Nanobody design against a Staphylococcus auricularis DUF1798 protein

The target is a DUF1798 domain-containing protein from Staphylococcus auricularis.

Target sequence: MIETLDQLLALLTTMSQTYERAKKEGDFDFFEVVQPFAEKVDQTLDQFKTFNKEVVRLPYMNQTKFDLLIENMKALSVECHFQRTSRKLFTEKLKATHYDLNYIKRNEL

Starting nanobody, numbered sequentially rather than by an antibody scheme: QVQLVESGGGLVQPGRSLRLSCAASGYTISDKVMAWYRQAPGKQRELVASINFAGTGHYADSVKGRFTISRDNGKNTVYLQMNSLKPEDTAVYYCNVFATDYWGQGTQVTVSS

Predicted starting complex, target first:
Amino acid sequence: MIETLDQLLALLTTMSQTYERAKKEGDFDFFEVVQPFAEKVDQTLDQFKTFNKEVVRLPYMNQTKFDLLIENMKALSVECHFQRTSRKLFTEKLKATHYDLNYIKRNEL
Amino acid sequence: QVQLVESGGGLVQPGRSLRLSCAASGYTISDKVMAWYRQAPGKQRELVASINFAGTGHYADSVKGRFTISRDNGKNTVYLQMNSLKPEDTAVYYCNVFATDYWGQGTQVTVSS
């Protein structure tokens, strides 16, 4: 589980960097960049879903929060590539996702 | 319950046009990237077109200049205008919320003399 969580956290860092480039330079190419990246994130999330049981047993976690974490990570993976993505909404979703992943990681110890 | 329902498929002669529709329910698509895929018999499903939430379309090389993706957020619906149809365009066409597990059941398009 720790390895998959570290991969997801690294992908969030990449999404943050990608978003800043999109804001400065414009949208990324859909077929060359967006699609392959979204597929990579989806594959990593499929690995993370195998830990569904362990995660939802943690304090302040449940199935709804787990599903939302997955959904938000998928949304970020696409949204980070577009200049029109709201900075406020993107940043709020990114921070919430980062917090949740770190919470889960800390409780794995 | 999220549903995506495709319509507008059929049998047409080469050079003709079809307009596919994808109506979403239980899910708001206005802030999503929407996509059309197709799958011919014995082939892998391929991405044909996508449209971002700003209304910008992107196309596979095989359909560029012939197909146009569009959206009507007021109707929660995505369209694929398919002009100058070729036998190679024969496939089942699927609507998808890009990067999600939300898929339609598909609509058959057959281009034959």

All structures and binding outcomes here are computed predictions, untested by experiment.

The first candidate carries F98Q in the nanobody's CDR3 and ranks lower than the starting design. F98 lies against target F30, Q35, A38 and V78, a largely nonpolar patch that a polar amide probably suits less well than a ring. The variant has no reliable pose, so its contacts are unknown.

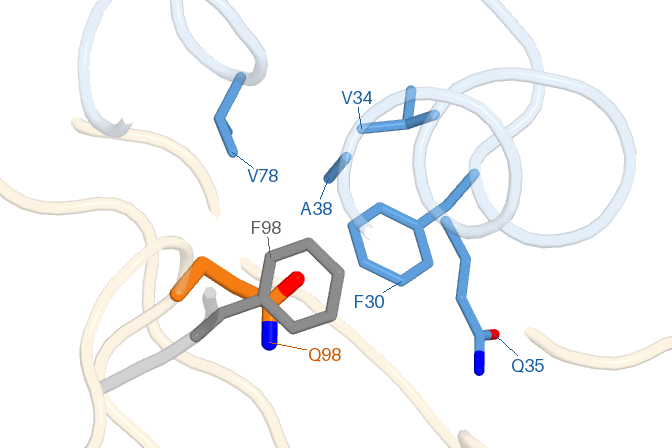
F98Q beside target F30, Q35, A38 and V78, with the old side chain gray, the new one orange and target residues blue. The close-ups each come from a single predicted structure, whose polar contacts are dashed; only those that persist from model to model count as bonds in the text.

N52R, in CDR2, is predicted to weaken binding. N52 only grazes target D27 and F82. Arginine could in principle pair with D27, but no dependable complex emerges, perhaps because the longer side chain lacks room.

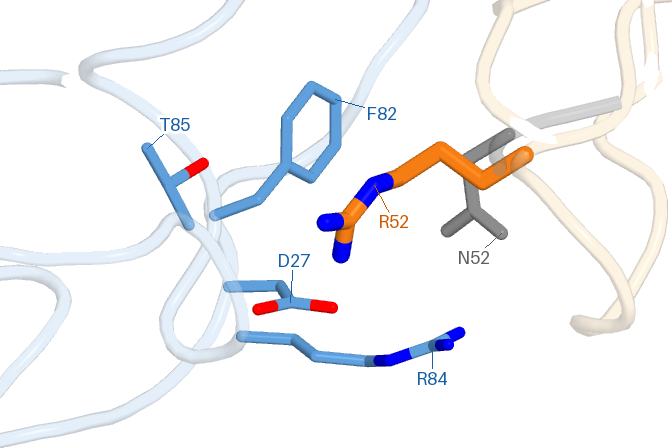
N52R with target D27, F82, R84 and T85.

With F98I, predicted affinity decreases. Isoleucine is hydrophobic but branched and shorter than phenylalanine, and may not span the patch from target F30 to V78. Its placement is uncertain, and the starting nanobody remains the working design.

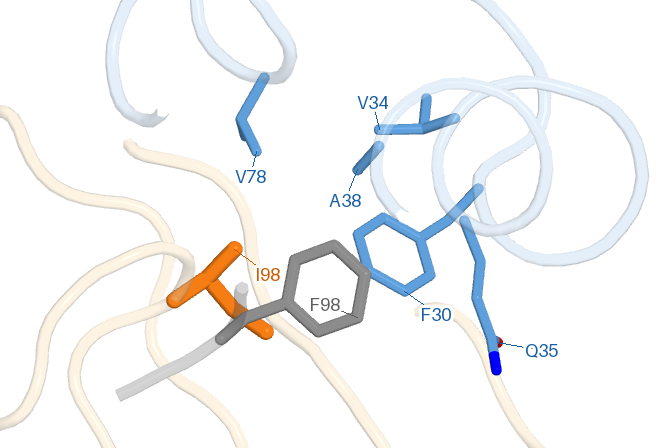
F98I near target F30, Q35, A38 and V78.

The next candidate, H58S in CDR2, ranks far higher and becomes the working design. Serine touches target F30 and F31 just as histidine does, and binder F53 gains a backbone hydrogen bond to target R84. The smaller residue may let the loop settle closer to the target.

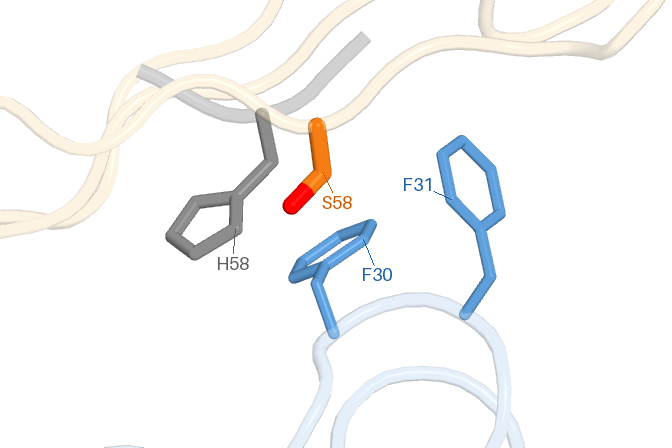
H58S next to target F30 and F31.

F53Q, also in CDR2, is predicted to be beneficial and is carried forward. Glutamine keeps the contact with target F82 and the backbone hydrogen bond to R84, while neighboring binder N52 gains a hydrogen bond to target D27. The ring seems dispensable here, and a flexible polar residue may sit more easily beside the charged R84.

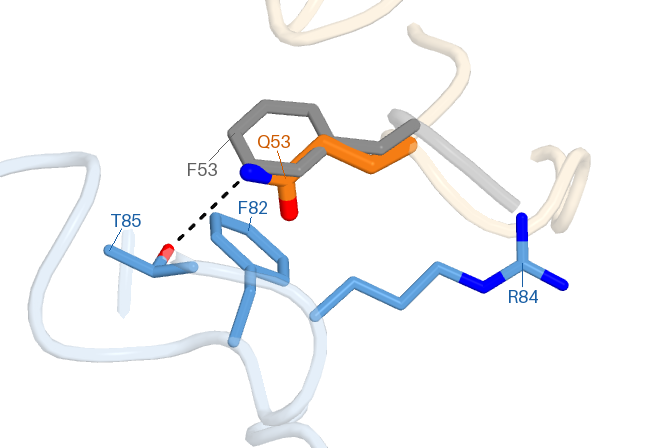
F53Q with target F82, R84 and T85.

For S50R in CDR2, predicted binding is much weaker. S50 rests against target F30, and a long, charged side chain would probably crowd that ring. No trustworthy pose is available to confirm this.

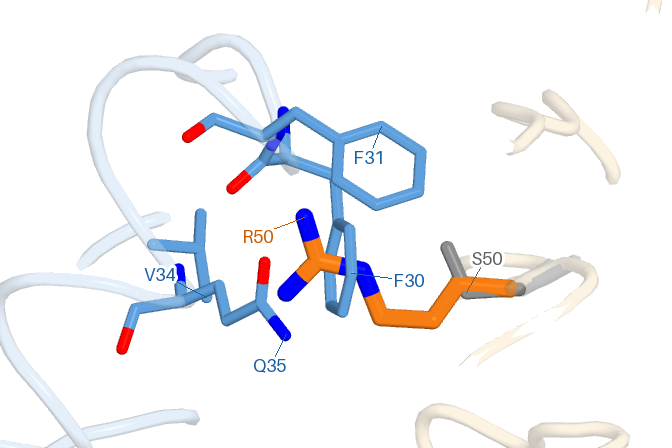
S50R laid onto the earlier design's pose, near target F30, F31, V34 and Q35.

S50F is predicted to be strongly deleterious. The new ring reaches target F31 as well as F30, and binder A60 meets F31. However, binder L47 and F98 both lose F30, and Q53 loses target F82. Bulk at position 50 appears to displace its neighbors even when the chemistry matches.

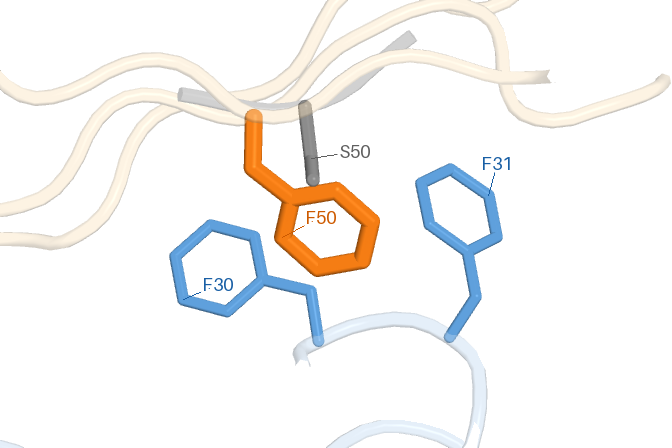
S50F beside target F30 and F31.

D101E, in CDR3, is predicted to be neutral. Aspartate hardly reaches target K74, whereas the longer glutamate forms a salt bridge with it. The cost of shedding water and fixing flexible side chains may offset the attraction. The working design keeps D101.

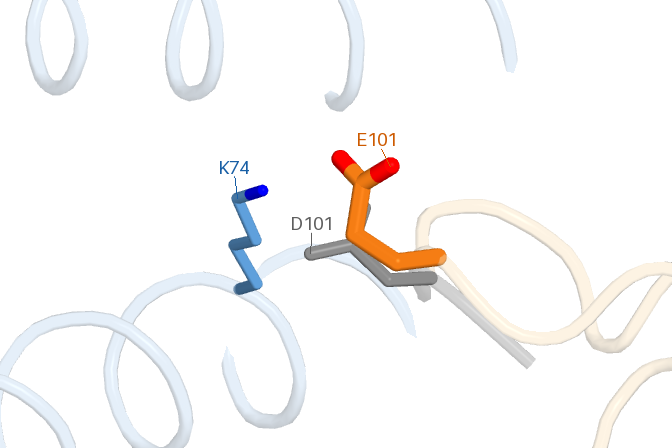
D101E and target K74.

The candidate with Y59A in CDR2 ranks about level with the working design. Either residue only brushes target F31, so the ring seems to contribute little. Binder A60 gains contact with F31 while S58 loses target F30, and the change is not kept.

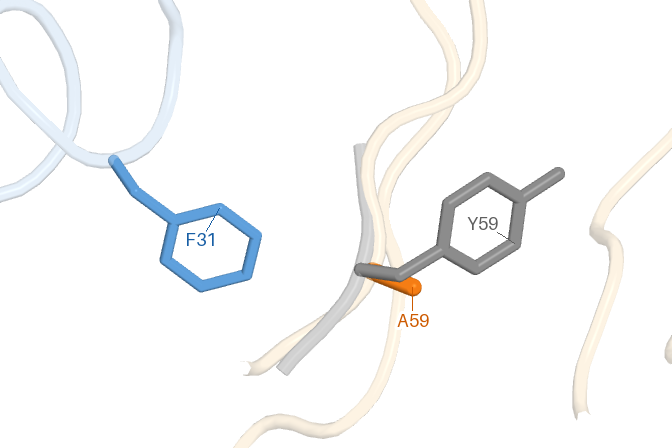
Y59A near target F31.

Y59F leaves predicted affinity essentially unchanged and is also set aside. Removing the hydroxyl preserves the same marginal contact with target F31, which suggests that this group has no important role at the interface.

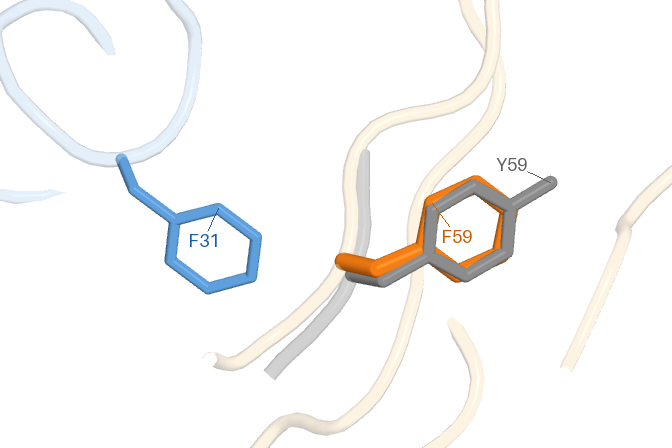
Y59F near target F31.

F98I, now on the design carrying H58S and F53Q, ranks far lower. Isoleucine retains target F30 and V78 but misses Q35 and A38. Binder S58 also loses F30, while A60 picks up target F31 and A99 picks up K74. These new contacts apparently cannot replace the ring's coverage of the two helical residues.

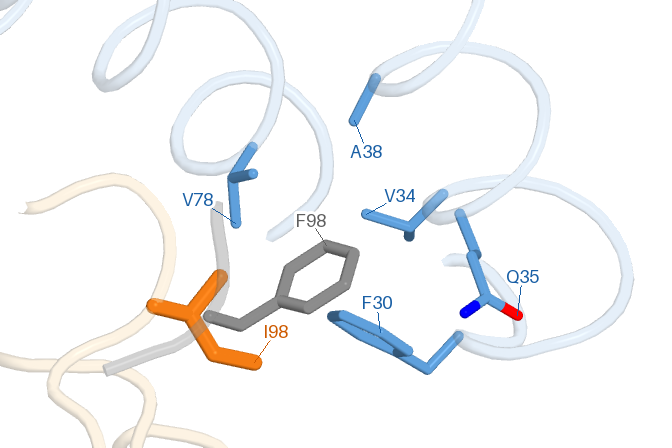
F98I among target F30, V34, Q35, A38 and V78.

F98W is predicted to weaken binding greatly. Tryptophan is aromatic too, but may be too large for the space between target F30, Q35, A38 and V78, and it yields no credible pose. With the glutamine and isoleucine results, this points to a site matched to phenylalanine's size and shape.

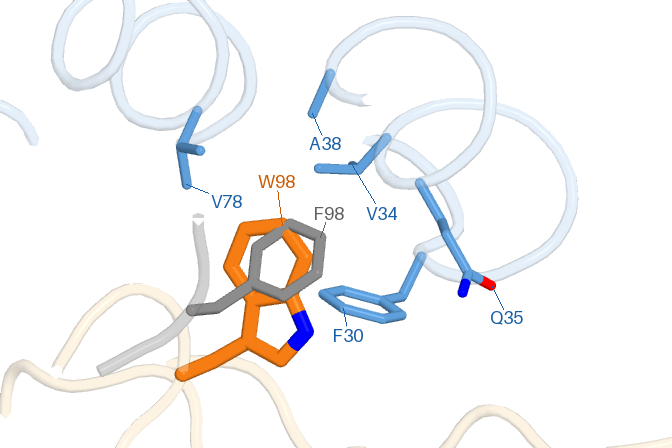
F98W among target F30, V34, Q35, A38 and V78.

With N52Y, predicted affinity decreases sharply. Tyrosine stays against target F82 but trades the hydrogen bond to D27 for one to T85. Binder Q53 loses F82, and A60 gains target F31. As with arginine, the larger side chain may fit poorly, though the contacts alone do not account for so large a drop.

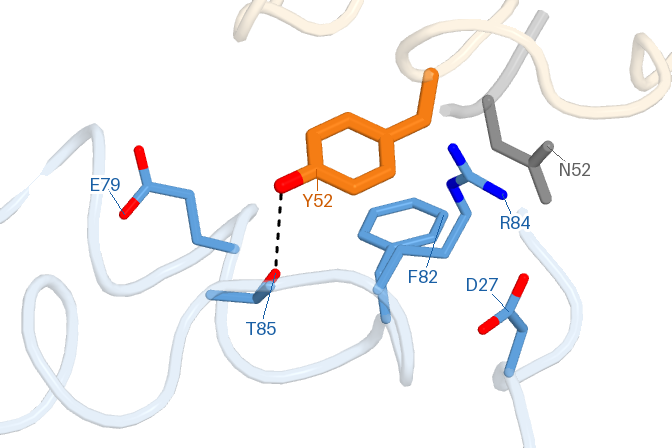
N52Y with target D27, E79, F82, R84 and T85.

A54W, in CDR2, is predicted to strengthen binding and joins the working design. Alanine touches only target R84, whereas tryptophan spreads across F82, R84 and T85, plausibly because its broad ring suits the aromatic and arginine side chains of this loop. Elsewhere, binder L47 reaches target Q35, A60 meets F31, and D101 forms a salt bridge with K49. Binder Q53 loses F82 and N52 loses its hydrogen bond to D27, so that bond seems not to be essential.

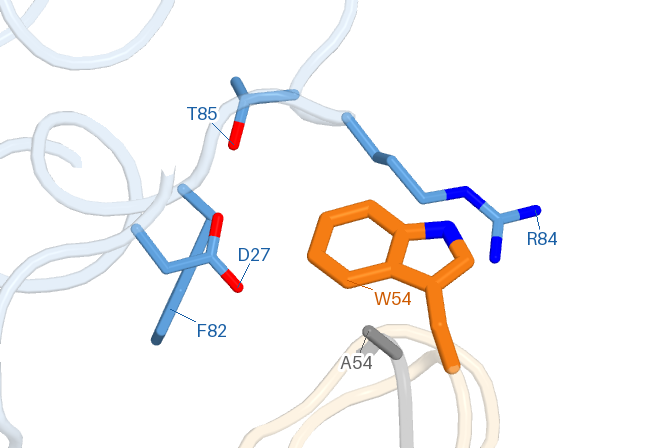
A54W with target D27, F82, R84 and T85.

The Y59H candidate ranks about the same as the working design and is not adopted. Histidine, like the other residues tried here, only skims target F31, consistent with a position on the fringe of the interface.

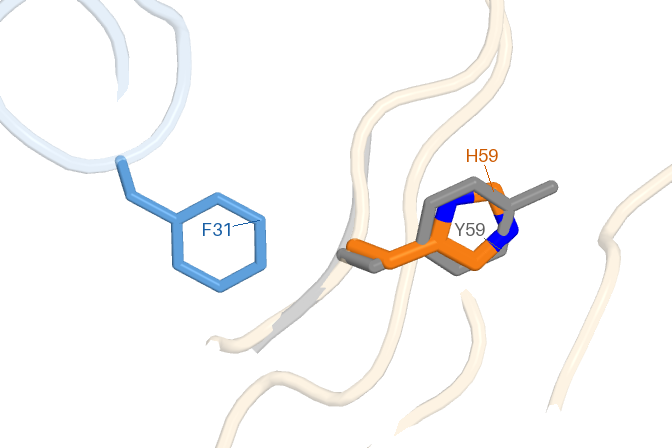
Y59H near target F31.

S50A is predicted to be neutral, so serine stays. Alanine keeps the contact with target F30. Set against arginine and phenylalanine, this suggests that small size matters here and the hydroxyl does not.

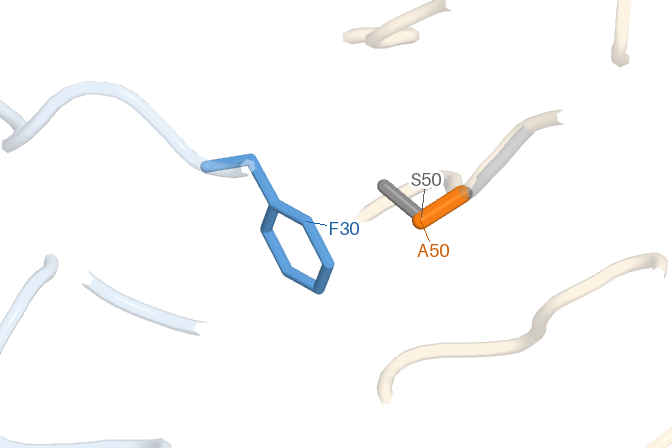
S50A beside target F30.

The best design overall combines H58S, F53Q and A54W. It ranks far higher than the starting nanobody, and its interface is predicted with confidence.

Final sequence: QVQLVESGGGLVQPGRSLRLSCAASGYTISDKVMAWYRQAPGKQRELVASINQWGTGSYADSVKGRFTISRDNGKNTVYLQMNSLKPEDTAVYYCNVFATDYWGQGTQVTVSS

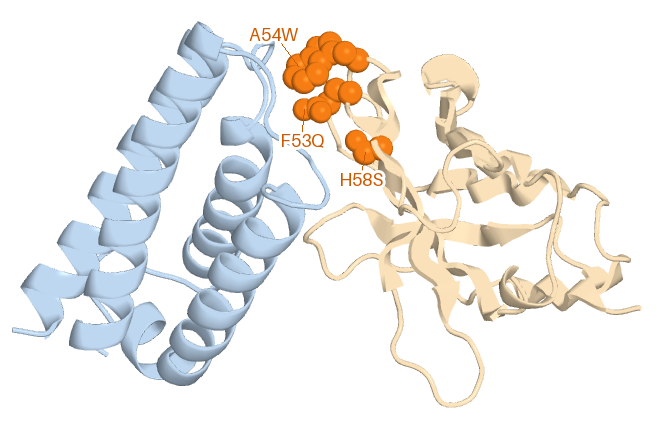
The final complex, with the target pale blue, the nanobody pale orange and side chains that differ from the start as orange spheres.

The predictions favor a binder that wraps the target's exposed loop phenylalanines without crowding them. Binder L47, S50 and S58 gather around target F30, with L47, S58 and A60 covering F31, while V33 bridges F30, V78 and F82. Position 98 favors phenylalanine, which links F30 to the helical Q35, A38 and V78. Glutamine, isoleucine and tryptophan all rank lower there.

Near target F30 and F31, the models prefer small residues: serine or alanine at binder position 50, and serine over histidine at 58. Along the target's F82 to T85 loop, they favor tryptophan at 54, glutamine over phenylalanine at 53, and the compact asparagine at 52. Bulky side chains at 50 and 52 are predicted to be costly and are best avoided. Binder D101 pairs with target K49 and K74 in the final model, but glutamate brought no predicted gain when tried, and position 59 tolerates each substitution tested without benefit.